# Nanobody design against a helix-turn-helix protein

The target was a helix-turn-helix domain-containing protein from Negativicutes.

Target sequence: MKFTDVMTTKEAAAIWGRSQVGIKQLCTGLQGRPPRLIVDVECRKSGGTWLVTKAGMTRLYGEPEE

Starting nanobody, numbered sequentially along the chain: EVQLVESGGGLVQAGDSLRLSCTASGRLSSGYLRAWFRQAPGKEREFVSVISTYDGRTDYADSVRGRFSISADSAKNTVYLQMNSLKPEDTAVYYCAVTNLYYDDDDGEYKWKTHWGQGTQVTVSS

Predicted starting complex, target first:
Amino acid sequence: MKFTDVMTTKEAAAIWGRSQVGIKQLCTGLQGRPPRLIVDVECRKSGGTWLVTKAGMTRLYGEPEE
Amino acid sequence: EVQLVESGGGLVQAGDSLRLSCTASGRLSSGYLRAWFRQAPGKEREFVSVISTYDGRTDYADSVRGRFSISADSAKNTVYLQMNSLKPEDTAVYYCAVTNLYYDDDDGEYKWKTHWGQGTQVTVSS
């Protein structure tokens, strides 16, 4: 596993051009809606911060644009 | 607690179809994700497909899109993976997973947790 395979929701928001709250909701869901990332596989809460995988973000949104 | 039982694996020839089943038992919350992953020898476990039981939305790995179809039967707590036009590259142990909502008494909050089945072998000969 490489350091670039995992990132915070803030980092993912910047990379994919999304809101940080929106990325967090992929991990937590929203009332009445389940998460879109698979917890324990594509995201995990660590030390009060959600981490997401590059693989999970790419599955949902494709490779980020440069 | 959630337990998952997979079935439907086997040995088939290229071009054949198989249907995998995964039945969950135990308490399940509504709106969870049901998924399939696979692991070929010498490779990491990779995503295959997911369905949300909340709204029926599905997603697929690009390598299986158009050939595999995921569906759910909520009355039976069962998710299916219909695998058509199988290729030798699809040979793997297929694992089902469920992401379920639990109340964590220690933290006083709800948390999502993913449970895994034991896997079912699919072998596709040329």

All structures and binding effects described here were computed, and would need confirmation by experiment.

## 1. Positions 35 and 102

The binder received two mutations, alanine 35 to valine and tyrosine 102 to glutamate, and the predicted outcome was improved binding. In CDR1, Ala35 had only grazed the target's Ile38, whereas the larger, branched valine packed against it, a natural pairing of nonpolar groups. Neither residue at CDR3 position 102 made a lasting contact, and the binder's Trp112 lost its packing on target Val39. Valine offered the likelier explanation, although it was not tested alone. This variant became the incumbent, the best design so far.

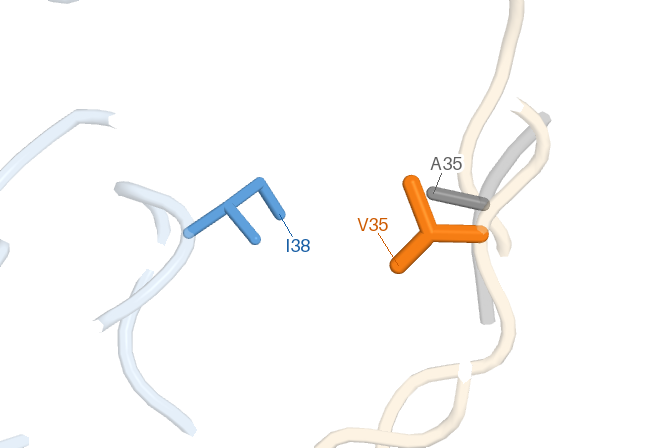
Alanine 35 to valine beside target Ile38, with the old side chain gray, the new one orange and target residues blue. These views use one predicted model apiece and draw its polar contacts as dashes; the discussion ignores those that don't recur across predictions.

## 2. Position 112

With tryptophan 112 to leucine, the binder's modelled hold loosened sharply. This CDR3 tryptophan had hydrogen-bonded to the backbone of target Thr28 and packed against Thr28, Pro34 and Pro35. Leucine has neither the broad ring nor a side-chain hydrogen-bond donor, which probably explains why the variant could not be placed reliably on the target. Trp112 was retained.

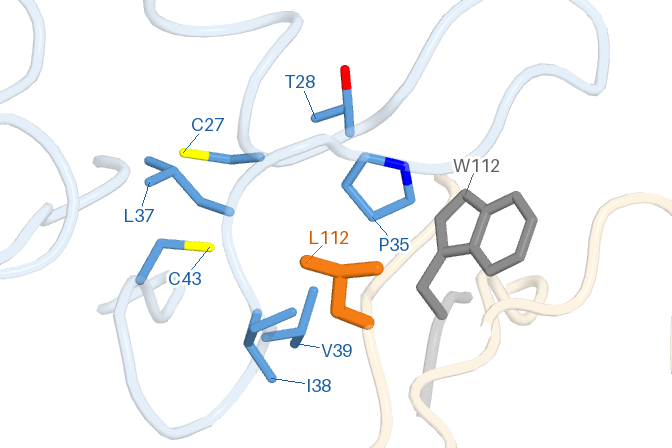
Tryptophan 112 to leucine, overlaid on the earlier pose, near target Thr28, Pro35, Ile38 and Val39.

## 3. Positions 58 and 102

Changing threonine 58 to arginine and glutamate 102 to tyrosine was expected to weaken binding greatly. No dependable pose emerged. Neither Thr58 in CDR2 nor Glu102 had been in steady contact with the target, so the contacts did not explain the loss. The incumbent stood.

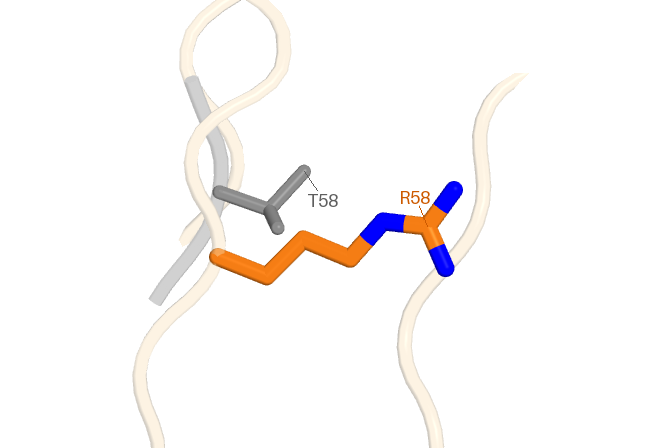
Threonine 58 to arginine, with no target residue near enough to draw.

## 4. Positions 33 and 53

The next variant changed leucine 33 to tyrosine and threonine 53 to serine, and the computed outcome was a steep decline. Leu33 in CDR1 had rested on the target's Pro34 and Pro35, while Thr53 in CDR2 had no stable contact. A long, rigid tyrosine may have fitted poorly there, but the variant's pose was too uncertain to tell. Neither mutation was kept.

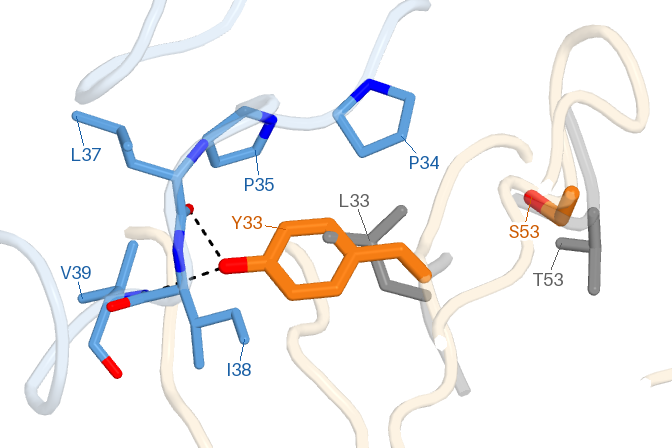
Leucine 33 to tyrosine and threonine 53 to serine, with target Pro34, Pro35 and Ile38.

## 5. Positions 33 and 35

With leucine 33 to glutamate and valine 35 to alanine, the predicted grip slackened severely. The variant, which lacked a credible pose, put a charge where leucine had met the target's prolines and shortened the side chain that had reached target Ile38. Either mutation could have spoiled this nonpolar patch, and both were discarded.

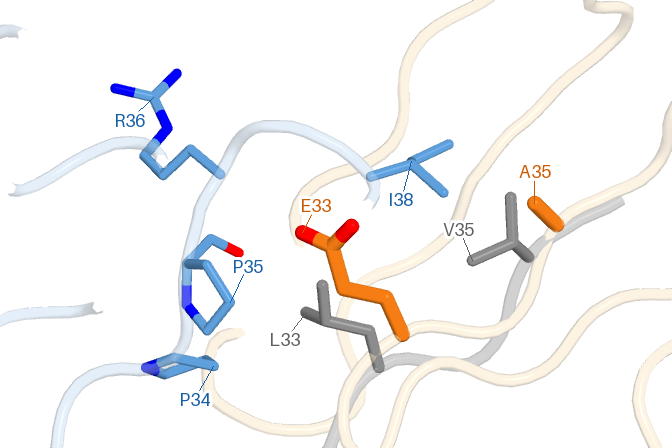
Leucine 33 to glutamate and valine 35 to alanine, with target Pro34, Pro35, Arg36 and Ile38.

## 6. Positions 50 and 54

Mutating valine 50 to phenylalanine and tyrosine 54 to arginine, both in CDR2, was expected to weaken binding markedly. Val50 had lightly brushed target Ile38 and Arg59, and Tyr54 had lain against target Gly32, Arg33 and Pro34. Phenylalanine might have crowded the interface, or arginine might have been repelled by Arg33. The variant's position on the target was unresolved, and the incumbent remained.

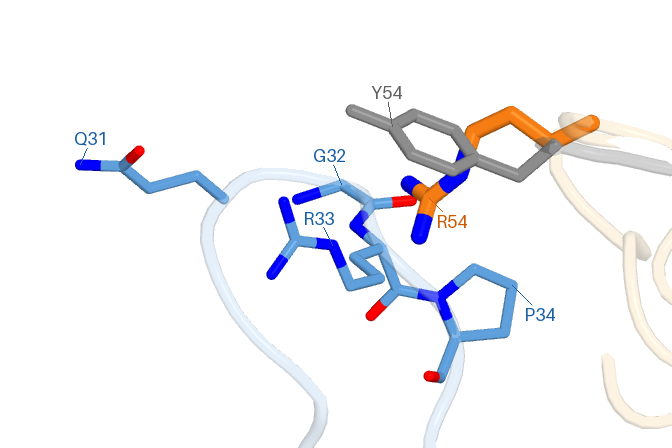
Tyrosine 54 to arginine, overlaid on the earlier pose, near target Gly32, Arg33 and Pro34.

## 7. Position 52

A single mutation, serine 52 to asparagine, brought a large decline in predicted binding. The CDR2 serine had made only glancing contact with target Pro34, and the variant yielded no trustworthy pose. Asparagine is somewhat larger, but so faint a contact did not account for so great an effect. Ser52 stayed in the incumbent.

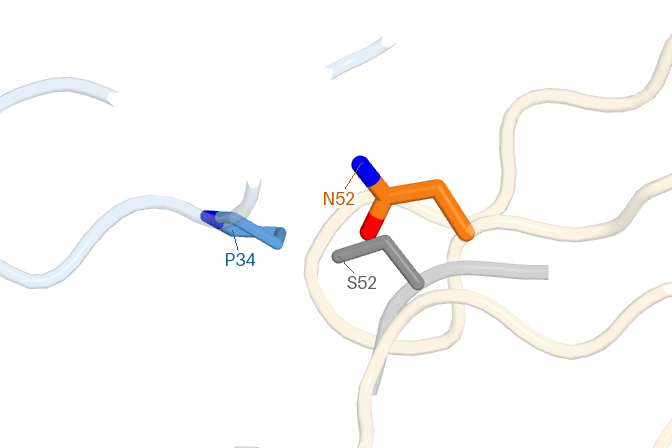
Serine 52 to asparagine beside target Pro34.

## 8. Position 114

With threonine 114 to isoleucine, the modelled hold tightened. The CDR3 threonine had hydrogen-bonded to the backbone of target Val39. Isoleucine gave up that bond and packed against target Asp40. Elsewhere, the binder's Thr99 and Trp112 gained packing on Val39, and its Tyr32 settled against Pro34 as Leu33 lost that contact. Isoleucine keeps threonine's branched shape while adding nonpolar surface, and the extra packing apparently outweighed the lost bond. The variant became the incumbent.

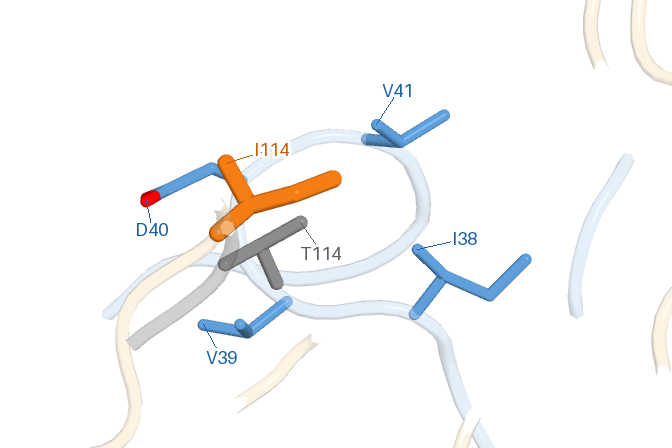
Threonine 114 to isoleucine alongside target Ile38, Val39, Asp40 and Val41.

## 9. Position 32

Mutating tyrosine 32 to valine was expected to improve binding. The CDR1 tyrosine had packed on target Pro34, which valine scarcely reached, and the binder's Thr99 lost its contact with target Val39. The contacts therefore did not explain the gain, although a compact side chain may have let CDR1 sit more comfortably. Val32 was carried forward.

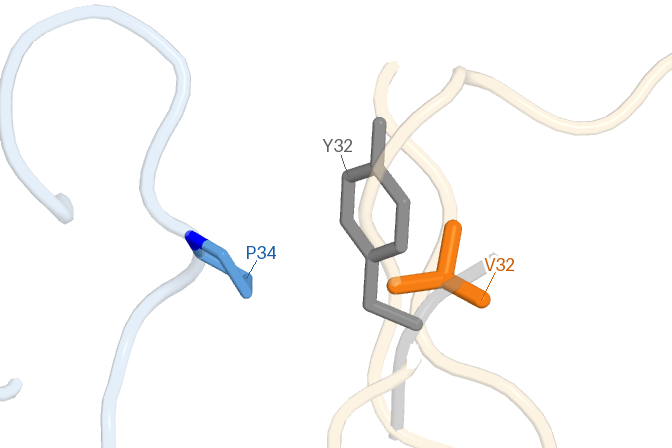
Tyrosine 32 to valine beside target Pro34.

## 10. Position 54

The binder was next changed from tyrosine 54 to glutamine, and predicted binding declined. Glutamine still packed on target Arg33 and Pro34 but lost the contact with Gly32. A flat aromatic ring probably covered this stretch of target loop better than a narrow, flexible amide side chain. Tyr54 was retained.

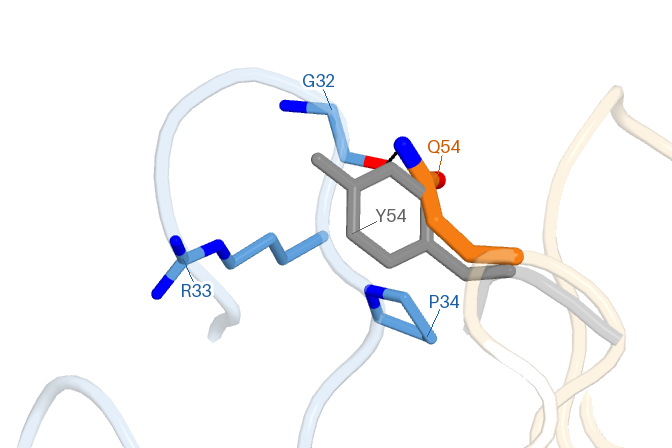
Tyrosine 54 to glutamine against target Gly32, Arg33 and Pro34.

## 11. Positions 113 and 114

With lysine 113 to arginine and isoleucine 114 to arginine, the computed hold became much looser. Lys113 had no persistent contact, whereas Ile114 had packed on target Asp40. Although arginine might have paired with that aspartate, no reliable pose was found. Losing the compact, branched residue at 114 was a plausible cause, but the mutations were not separated. Neither was kept.

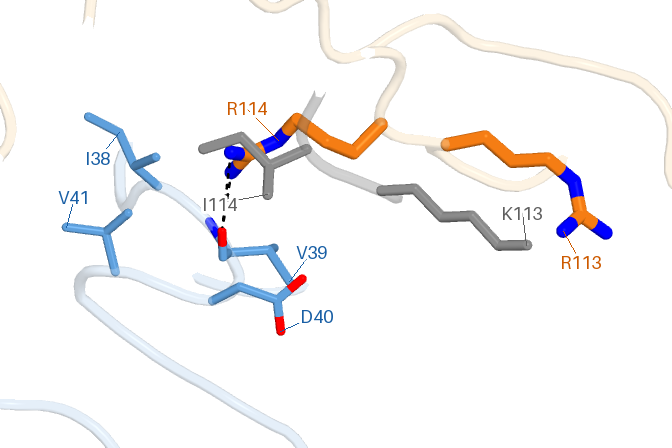
Lysine 113 to arginine and isoleucine 114 to arginine near target Ile38, Val39, Asp40 and Val41.

## 12. Positions 34 and 52

Changing arginine 34 to methionine and serine 52 to asparagine was expected to strengthen binding. Neither residue at CDR1 position 34 touched the target consistently, but Asn52 packed on target Pro34, which serine had only skimmed. The binder's Tyr54 gained a hydrogen bond to Arg33 and left Gly32, its Leu101 took up packing on Gly32, and its Thr99 returned to Val39.

The same asparagine had fared very badly in variant 7, so its effect evidently depended on context. Met34 may have helped accommodate it, but Val32 and Ile114 had also arrived in the meantime. Both mutations entered the incumbent.

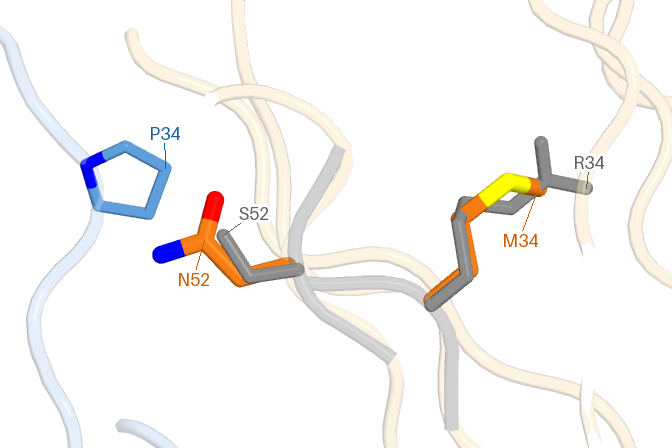
Arginine 34 to methionine and serine 52 to asparagine, with target Pro34.

## 13. Positions 52 and 59

Two CDR2 mutations, asparagine 52 to glycine and aspartate 59 to serine, produced a decline in predicted binding. Glycine lost the packing on target Pro34. Serine still packed on target Arg59, but offered a neutral hydrogen bond in place of aspartate's salt bridge. The binder's Val50 gained packing on Ile38 and Arg59, while its Leu33 left Pro34, Phe37 left Ile38, and Tyr54 lost the hydrogen bond to Arg33. Either mutation could have been responsible, and the incumbent was unchanged.

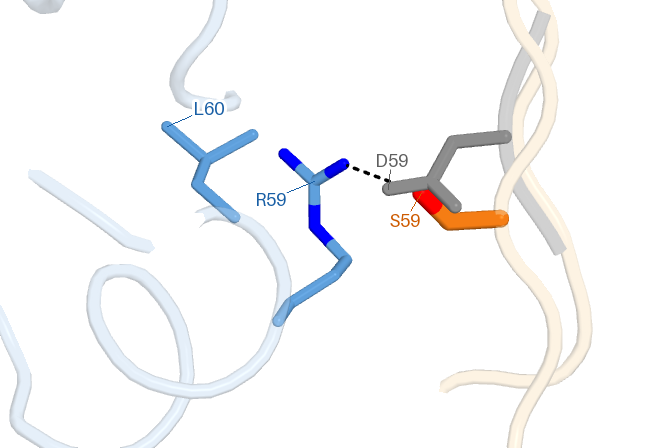
Aspartate 59 to serine near target Arg59 and Leu60.

## 14. Position 54

With tyrosine 54 to methionine, the modelled hold loosened greatly. Tyrosine had packed on target Arg33 and Pro34 and hydrogen-bonded to Arg33, whereas methionine packed only on Gly32. The binder also lost the contacts of Leu33 with Ile38, Thr99 with Val39 and Leu101 with Gly32. Taken with the glutamine variant, this suggested that neither a polar nor a nonpolar flexible chain could replace a ring bearing a hydroxyl. Tyr54 stayed.

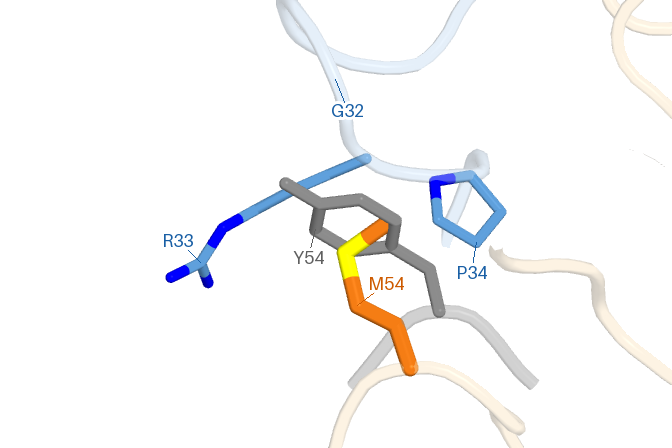
Tyrosine 54 to methionine against target Gly32, Arg33 and Pro34.

## 15. Position 99

Mutating threonine 99 to serine was expected to leave binding about as it was. Removing the methyl group from this CDR3 residue ended its packing on target Val39. That contact had come and gone in earlier incumbents and seemed to contribute little. With no clear gain, Thr99 was kept.

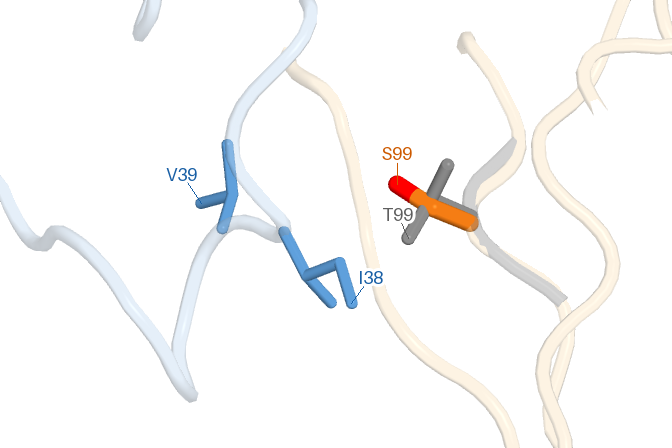
Threonine 99 to serine near target Ile38 and Val39.

## 16. Position 32

The mutation of valine 32 to tryptophan gave a large decline in computed binding. Valine had lain just within reach of target Pro34, and the tryptophan variant had no convincing pose. Valine had now outperformed both tyrosine and tryptophan, suggesting that bulk at this position was a liability. It remained in the incumbent.

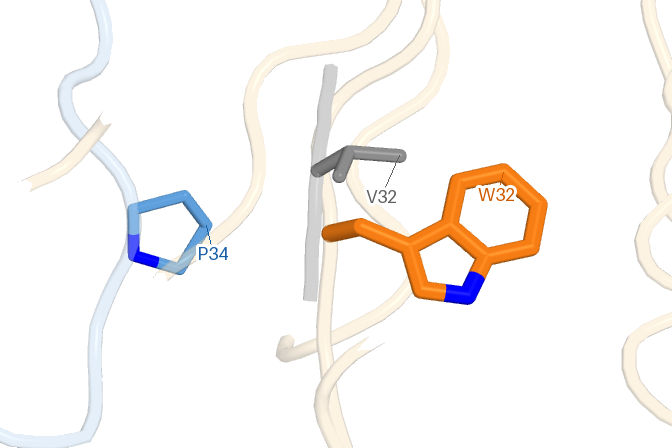
Valine 32 to tryptophan beside target Pro34.

## 17. Position 33

With leucine 33 to tyrosine, the predicted hold weakened drastically. Leucine had packed on target Pro34 and Ile38, and without it the binder could not be positioned with confidence. Unlike variant 4, this one isolated the tyrosine, which probably was too large or too polar for the site. Leu33 was retained.

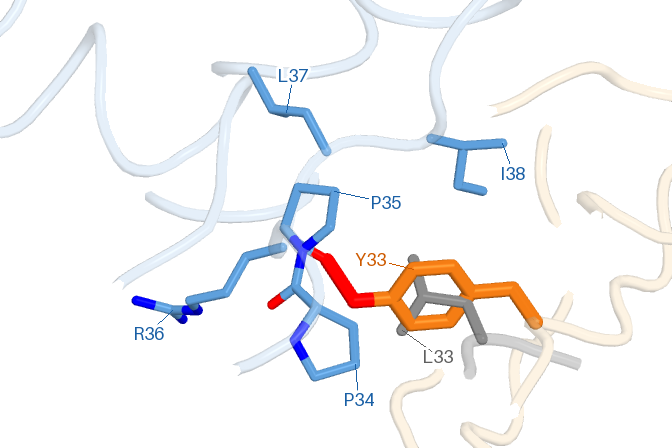
Leucine 33 to tyrosine near target Pro34, Pro35, Arg36 and Ile38.

## What the target wanted

The best design was variant 12, which had a confidently modelled interface and was predicted to bind far better than the starting nanobody. It carried six new residues: Val32, Met34, Val35, Asn52, Glu102 and Ile114.

Final sequence: EVQLVESGGGLVQAGDSLRLSCTASGRLSSGVLMVWFRQAPGKEREFVSVINTYDGRTDYADSVRGRFSISADSAKNTVYLQMNSLKPEDTAVYYCAVTNLEYDDDDGEYKWKIHWGQGTQVTVSS

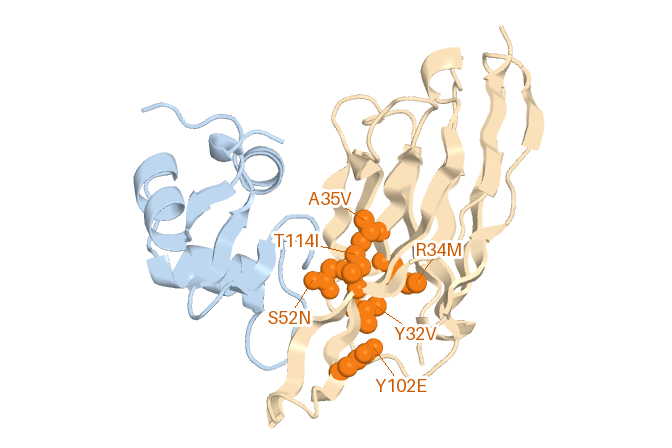
The final complex, with the target pale blue, the binder pale orange and side chains that differ from the start as orange spheres.

The predictions favored close, largely nonpolar packing along the target loop from Gly32 to Val41. Two aromatic binder residues appeared to anchor it, each combining a broad ring with a hydrogen bond: Trp112 across Thr28, Gly32 to Pro35, and Val39, and Tyr54 against Arg33 and Pro34. The target's Ile38 was covered by the binder's Leu33 and Val35 and by framework residues Phe37 and Phe47, while binder Phe37 and Trp116 met Val41. These framework residues were never varied.

At the binder's other positions, the predictions favored a compact valine at 32 and a branched, nonpolar isoleucine at 114, while threonine and serine served about equally at 99. Asn52 suited target Pro34 only in the later sequence background. The best design also kept the salt bridge from binder Asp59 to target Arg59, though its contribution was not isolated, and the possible repulsion between binder Arg57 and target Arg36 went untested.

The predictions argued against large aromatic residues at binder positions 32 and 33, and against replacing the rings at 54 and 112. New positive charges at 54, 58 and 114 and a negative charge at 33 also accompanied large predicted losses, although each came with a second mutation.